# Fitting a nanobody to a helix and its neighboring loops

A surface rich in glycine and proline offers few side chains to grip, so a partner must combine close nonpolar fit with hydrogen bonds to exposed backbone. This is the problem posed by the target here, an AraC effector-binding domain-containing protein, and the binder is a nanobody. All structures and binding effects described are model predictions, not experimental findings.

Target sequence: MFTKCEIKDKPAQPIMSIRMRTAVQELPNVLGKAFGDVAMAIGQQGQQPGGPPFVAYYNMDMQDLDIEVGFPVAKKLQAKGDVKPGEIPAGKVATTVYTGPYGDGMKEAYEALSKLVEEKGLAPTGVVYEIYFNSPMDTPPEKLQTQIVFPLKG

Starting nanobody: QVQLVESGGGLVQAGGSLRLSCAASGSFVSVLFMGWYRQAPGKQRELVAVILLFGYIYYADSVEGRSTISSDNAKNTVYLQLSSLKPEDTAVYYCNALLTNERNPWDFFNYWGQGTQVTVSS

Computed backbone of the complex, before any changes:
Amino acid sequence: MFTKCEIKDKPAQPIMSIRMRTAVQELPNVLGKAFGDVAMAIGQQGQQPGGPPFVAYYNMDMQDLDIEVGFPVAKKLQAKGDVKPGEIPAGKVATTVYTGPYGDGMKEAYEALSKLVEEKGLAPTGVVYEIYFNSPMDTPPEKLQTQIVFPLKG
Amino acid sequence: QVQLVESGGGLVQAGGSLRLSCAASGSFVSVLFMGWYRQAPGKQRELVAVILLFGYIYYADSVEGRSTISSDNAKNTVYLQLSSLKPEDTAVYYCNALLTNERNPWDFFNYWGQGTQVTVSS
């Protein structure tokens, strides 16, 4: 299940993140360490996350995903190891909020976003963000909420 | 409104142990980040232990092997067990949580506790 897909303008968002390559089957192993490293880099500078964590996908090659794993922050911080300051750029996006388990159930939400972008005559940049609004630690799979964001050209 | 209340601090001899508690009260739906920070006199506040979404747990190098973070979701309470305490662990310990709002689950807020003093004597 997902909300009505919509086009919005989003402001720039400072982040701390790690950019990495991984096969899709390794995501559960690598995401934990990556989120932890980012959280520590933020927290060791006396700061706290400024919002929900995200994964950005720069391609869809399931054997060699190009991803960025991070947290938003209120201000630019210093790099620590592989954790770098960066930004989710300002601009127009197509977006929806998916409710349900991670994985194949998200496909319809992705297809609906692609359809909206095409119908509006707009072009995606090719990057996709998943923003996690709640935790499987305290939320049953059928109630998990993930925002899916397609940045748009122009 | 959400409130975080720390407890369990105090004066302890080097080599001793303490269990800190952070109890969350109020209306929220999910915990995205629950971290223990400390601030020693004259130093910047720093994260020392954290529970993240998906259940990932991480420790700063300064306390790794000497601390255990755990949670009791029924009581909305996170614990930090500190052992083999050293004088350099002397600090005010704060909990911080990134929580979703019950009325508007897309609203995210950071909450800080008031802090609890830990003093380790030699």

Residues are numbered sequentially along each chain, not by an antibody scheme. On the target, the site comprises a helix from Leu31 to Gln45, a loop from Gly46 to Pro53, and a second loop from Phe133 to Thr139. The binder meets it with its framework and three variable loops, CDR1, CDR2 and CDR3. Every edit is to the binder, and each variant is built on and compared with the working design, the best so far.

## 1. S30L/P105G

Ser30 in CDR1 rests on target Asn134 and hydrogen-bonds to Asp138 and the Ser135 backbone. Pro105 in CDR3 only grazes target Gln145.

Our calculations indicate that S30L/P105G strongly disfavors complex formation. No reliable pose emerges. Leucine lacks serine's hydrogen-bonding hydroxyl and glycine may loosen CDR3, so either could be responsible.

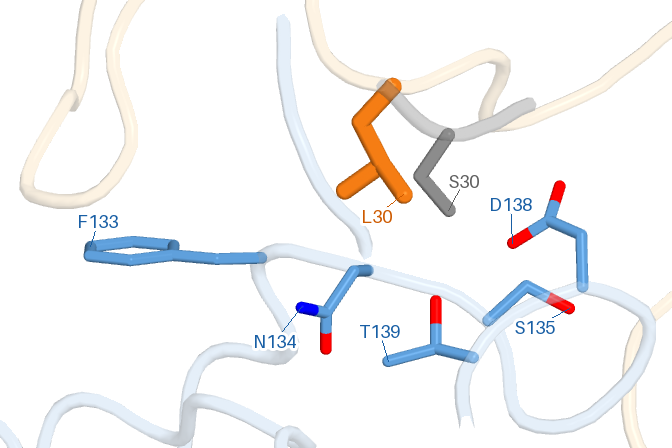
S30L, laid onto the earlier pose near target Asn134, Ser135 and Asp138, with the old side chain gray, the new one orange and target residues blue. Each close-up shows one of several predicted models, with close polar atoms joined by dashes; the text follows the consensus of the predictions, so the two can differ.

## 2. L52R/F54Y/Y58W/F108G

In CDR2, Leu52 touches target Phe35 and Ala39, Phe54 touches Phe35, Tyr102 and Pro136, and Tyr58 lies along the target helix, hydrogen-bonding to its backbone. Phe108 in CDR3 covers target Pro52 and Phe133.

The variant is predicted to behave as a severely compromised binder, and the model cannot place it with confidence. Putting a charge against a nonpolar patch and removing a packing ring are both plausible costs.

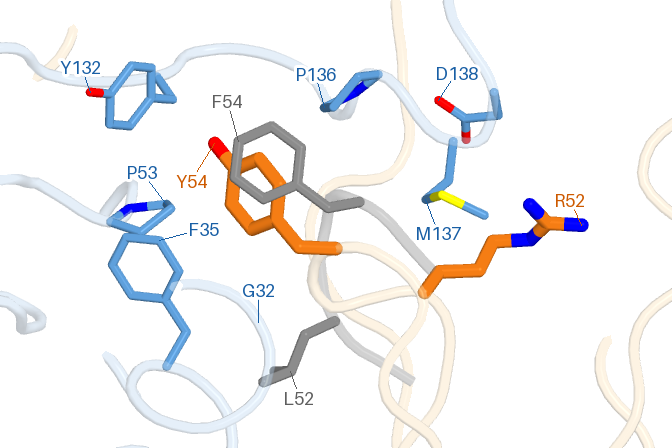
F54Y and L52R with target Phe35, Pro53 and Pro136.

## 3. L53M/Y59N

In CDR2, Leu53 sits against target Pro53 and Ser135, while Tyr59 brushes target Met40.

It seems from the model that L53M/Y59N is unfavorable to binding. Met53 additionally reaches target Tyr132, Asn59 remains marginal, and binder Ala60 meets target Met40, but binder Leu47 loses its backbone hydrogen bond to target Gln44. These contacts do not clearly explain the decline.

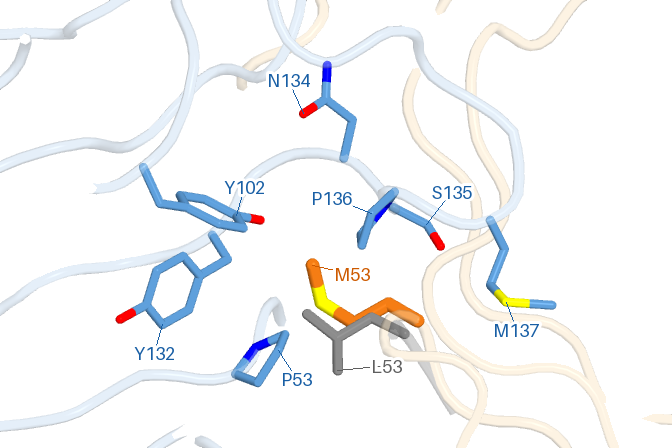
L53M with target Pro53, Tyr132 and Ser135.

## 4. W106E

Trp106 in CDR3 lays its ring against target Val97 and Phe133.

With W106E, the result is a tighter predicted binder, which becomes the working design. Glu106 keeps the contact with target Phe133 and gives up Val97. Less packing hardly explains a gain; perhaps this position is exposed enough to suit a well-solvated carboxylate better than an indole.

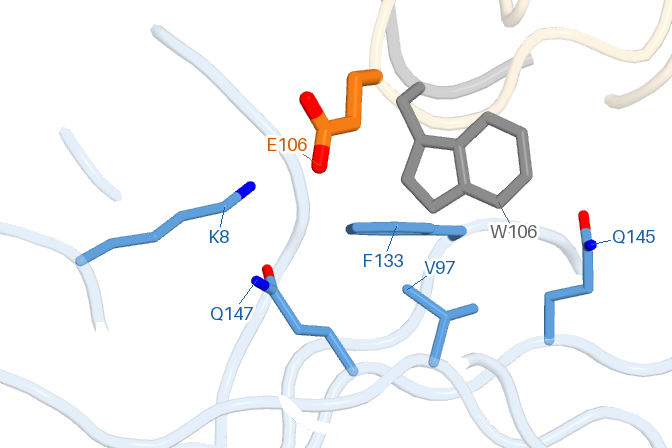
W106E with target Val97, Phe133 and Gln147.

## 5. F54V

Phe54 in CDR2 bridges target Phe35, Tyr102 and Pro136.

The sequence containing F54V is predicted to bind far more loosely. Val54 leaves all three partners and touches target Asp138 instead. Binder Leu53 gains a backbone hydrogen bond to target Ser135, but binder Ser30 and Val31 lose theirs to that target loop. This single edit suggests that the ring both fills a nonpolar recess and positions CDR1.

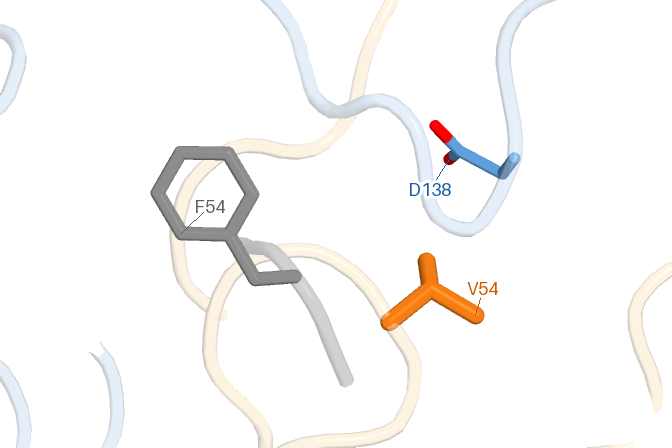
F54V with target Asp138, the old binder laid onto the new pose.

## 6. L32F/F33V/P105S/N110S

In CDR1, Leu32 contacts target Pro52, Phe133 and Asn134, and Phe33 contacts Pro49. In CDR3, Pro105 now touches target Phe133, and Asn110 touches Gln48.

With these edits on the binder, predicted binding is sharply down, and no dependable pose remains. Reshaping neighboring CDR1 side chains may spoil the fit against the target's prolines, though the CDR3 edits could contribute.

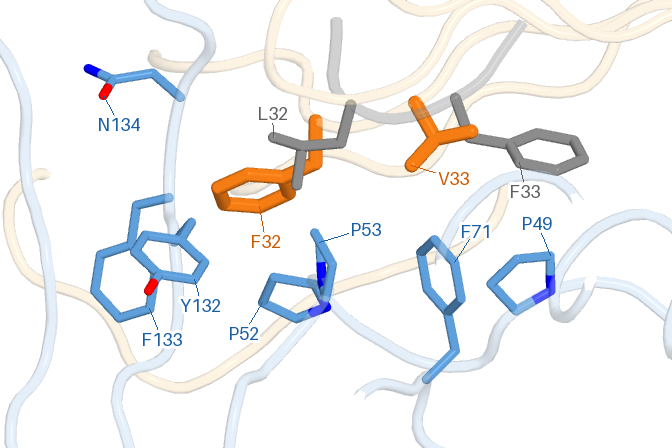
L32F and F33V with target Pro49, Pro52 and Phe133.

## 7. L32D/N110F

Leu32 occupies the junction of the two target loops, and Asn110 lies beside target Gln48.

Our calculations indicate that L32D/N110F heavily disfavors association. The binding geometry is left uncertain. Desolvating a carboxylate between target Pro52 and Phe133 should be costly, but the bulk of Phe110 cannot be excluded as a cause.

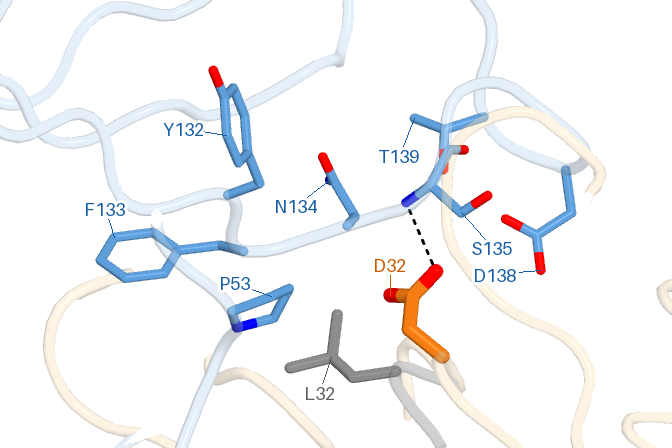
L32D with target Pro53, Phe133 and Asn134.

## 8. L53P/Y58K

Binder Leu53 touches target Pro53 and Ser135. Tyr58 lies over target Gly32, Lys33 and Gly36, hydrogen-bonding to the backbone of the first two.

Variant L53P/Y58K behaves as an improved binder in the model and is carried forward. Lys58 trades those hydrogen bonds for a salt bridge to target Asp37, its chain resting on Gly36 and Met40. Binder Pro53 retains only target Pro53. Binder Leu52 now reaches target Phe71, and binder Asn73 bonds to the target Met137 backbone. Charge pairing and a stiffer CDR2 may both help.

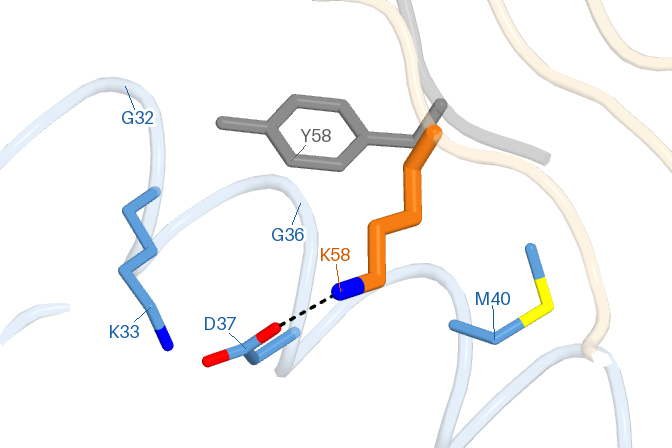
Y58K with target Gly36, Asp37 and Met40.

## 9. G55L/N96K

Gly55 in CDR2 skims target Met137, and Asn96 in CDR3 lies against target Gln48.

G55L/N96K appears highly unfavorable to predicted binding. Both new side chains touch those same partners, but binder Trp112 loses target Gln48, and the recent contacts with target Phe71 and Met137, from binder Leu52 and Asn73, disappear. The added bulk may displace neighbors.

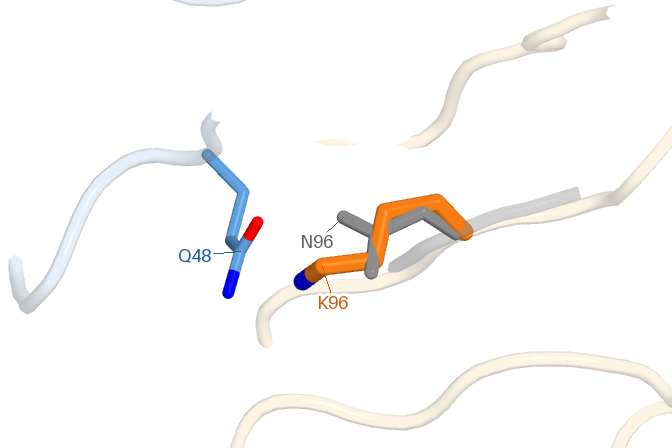
N96K with target Gln48.

## 10. L32I/F33S/T100I/F108V

In CDR1, Leu32 spans target Pro52, Phe133 and Asn134, and Phe33 meets Pro49. In CDR3, Thr100 grazes target Phe133, and Phe108 covers Gly51 and Pro52.

The resulting nanobody is a looser predicted binder than the working design. Ile100 settles on target Phe133, but Ile32 keeps only Pro52, Val108 keeps only Gly51, and Ser33 has no stable partner. Binder Ser30 also loses its hydrogen bonds. Thinner packing probably weakens the hold on both target loops.

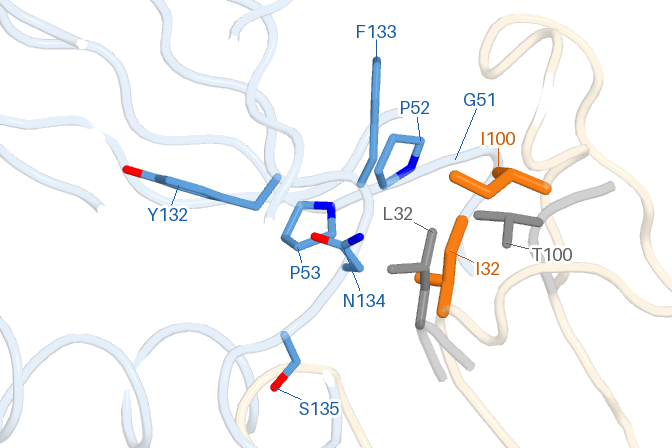
L32I and T100I with target Pro52, Phe133 and Asn134.

## 11. S30R/L32F/L98Q/T100Y

Ser30 and Leu32 hold the target loop around Asn134. In CDR3, Leu98 touches target Gly51, and Thr100 is just within reach of Phe133.

The sequence containing these edits is expected to bind more loosely. New hydrogen bonds join Arg30 to target Thr139, Gln98 to the Pro49 backbone, and Tyr100 to Asn134. However, Phe32 shifts toward target Gly51 and Pro53, and the CDR1 bonds to target Ser135 and Asp138 vanish. The new bonds apparently do not compensate.

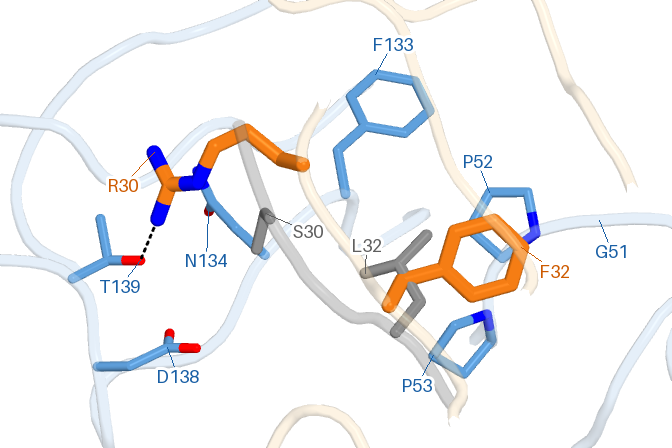
L32F and S30R with target Pro52, Asp138 and Thr139.

## 12. P53R/Y59R

Binder Pro53 rests on target Pro53, and Tyr59 makes only slight contact with target Met40.

With P53R/Y59R on the binder, computed binding is down. Arg53 hydrogen-bonds to target Tyr102 and touches Tyr132, Ser135 and Pro136, while Arg59 stays peripheral. Binder Leu52 loses target Phe71. As with methionine, longer reach at position 53 accompanies a poorer result, although both variants also remove Tyr59.

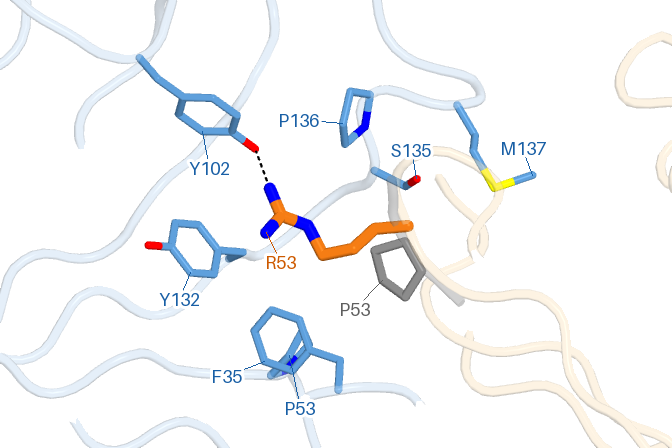
P53R with target Tyr102, Tyr132 and Pro136.

## 13. L52V/G55D/E102S/F108Y

In CDR2, Leu52 contacts target Phe35, Ala39 and Phe71, and Gly55 skims Met137. In CDR3, Glu102 has no lasting partner, and Phe108 covers target Gly51 and Pro52.

Our calculations indicate that this combination favors complex formation, and it becomes the working design. Val52 touches target Phe35, Gly36 and Phe71, Asp55 meets Met137, Tyr108 preserves the ring's contacts, and Ser102 stays free. Binder Phe33 gains target Ala39, and binder Phe54 gains target Leu31, although binder Asn73 loses its hydrogen bond. The smaller valine may let the helix sit closer, but no edit is isolated.

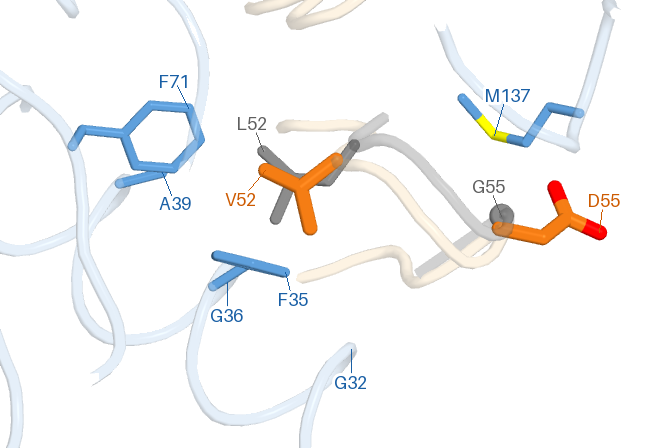
L52V and G55D with target Phe35, Phe71 and Met137.

## 14. V29S/V31S

In CDR1, Val29 brushes target Asp138 and Thr139, while Val31 bonds to Asp138 through its own backbone.

The variant behaves as a roughly equivalent binder in the model and is not adopted. Ser29 stays marginal and Ser31 keeps the hydrogen bond, though binder Tyr56 loses target Gly36. A bond made by the main chain plausibly tolerates a change of side chain.

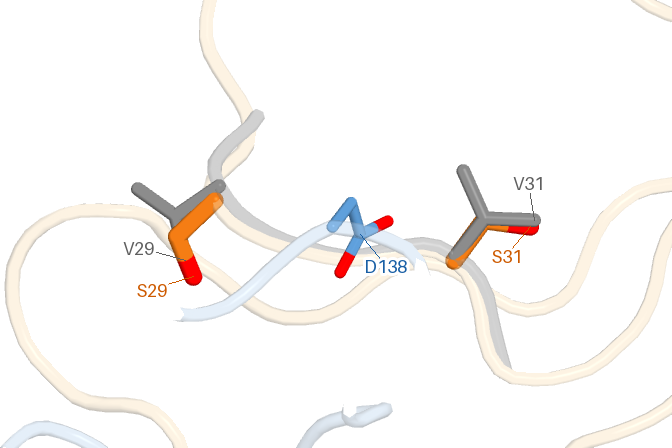
V31S and V29S with target Asp138.

## 15. S30K/L32R/K58R/Y108T

Ser30 bonds to target Ser135 and Asp138, and Leu32 touches target Pro52, Pro53, Phe133 and Asn134. Lys58 pairs with target Asp37, and Tyr108 covers target Gly51 and Pro52.

These edits seem very unfavorable to modelled binding. Arg58 preserves the salt bridge, and binder Glu106 gains one with target Lys8. Yet Lys30 only grazes target Thr139, Arg32 bonds to the target Phe133 backbone while leaving the prolines, and Thr108 disengages. Lost CDR1 anchoring and proline packing are the likely costs.

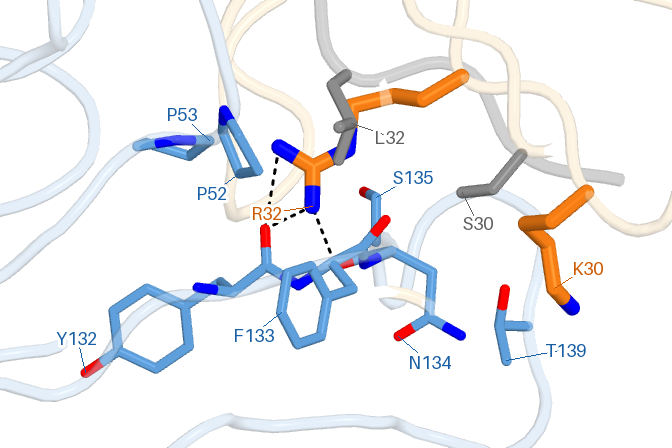
L32R and S30K with target Pro52, Phe133 and Thr139.

## 16. P105Y

Pro105 in CDR3 rests on target Phe133.

P105Y gives about as tight a predicted binder as the working design, which is retained. Tyr105 adds target Val97 and Gln145 to that contact. As W106E also suggests, covering this edge of the site with a large ring seems to earn little.

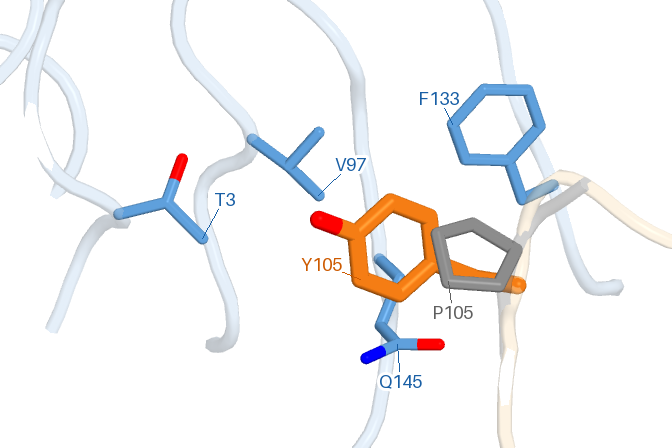
P105Y with target Val97, Phe133 and Gln145.

## 17. L32A/F54L/D55V/N110Y

Leu32 bridges the two target loops, and Phe54 contacts target Leu31, Gly32, Phe35, Tyr102 and Pro136. Asp55 touches target Met137, and Asn110 touches target Gln48.

This sequence is predicted to bind much more loosely. Val55 and Tyr110 broaden their contacts, but Ala32 scarcely reaches the target, Leu54 keeps only target Leu31, and binder Ser30 loses its hydrogen bonds. The resemblance to F54V suggests that an aliphatic group poorly replaces this ring, though the other edits may share the cost.

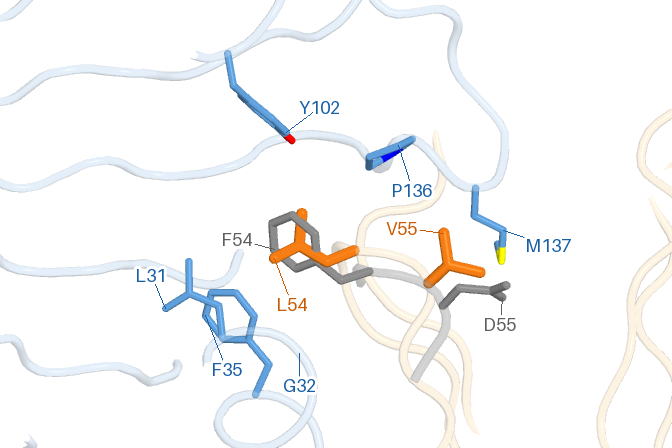
F54L and D55V with target Leu31, Phe35 and Pro136.

## What the target asks of a binder

The best design overall is variant 13, which carries L52V/L53P/G55D/Y58K/E102S/W106E/F108Y. Its predicted binding is far better than that of the starting nanobody, and its interface is modelled with confidence.

Final nanobody: QVQLVESGGGLVQAGGSLRLSCAASGSFVSVLFMGWYRQAPGKQRELVAVIVPFDYIKYADSVEGRSTISSDNAKNTVYLQLSSLKPEDTAVYYCNALLTNSRNPEDYFNYWGQGTQVTVSS

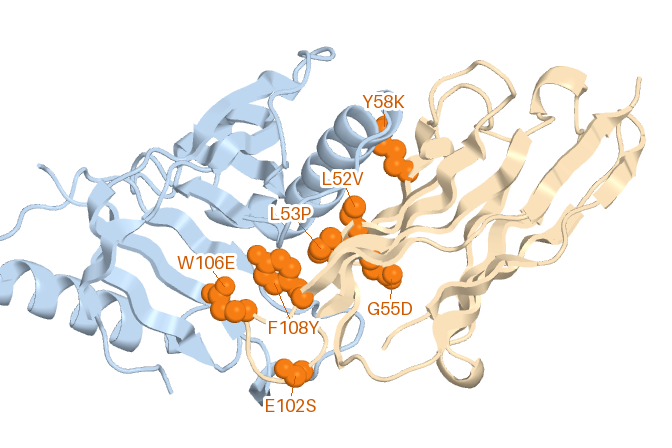
The whole final complex, with the target pale blue, the binder pale orange and side chains that differ from the start as orange spheres.

The predictions favor an aromatic ring at binder position 54, set among target Phe35, Tyr102 and Pro136. They also favor serine at 30, bonding to target Ser135 and Asp138, and leucine at 32, between the target loops. Every variant replacing either fares worse, though always alongside other edits.

Along the target helix, the favored combination is compact nonpolar residues at binder positions 52 and 53, with a positive charge at 58 facing target Asp37. A ring at binder position 108 covers target Gly51 and Pro52, and glutamate is preferred to tryptophan at 106. Binder Tyr37, Gln44, Arg45 and Leu47 hold the helix end and adjoining loop through hydrogen bonds to target backbone, but are never varied. Binder positions 29, 31 and 105 tolerate some change.

The predictions argue against shrinking binder Phe54, placing charges at binder positions 30, 32 or 52, and adding peripheral contacts at the expense of the CDR1 hydrogen bonds to target Asp138.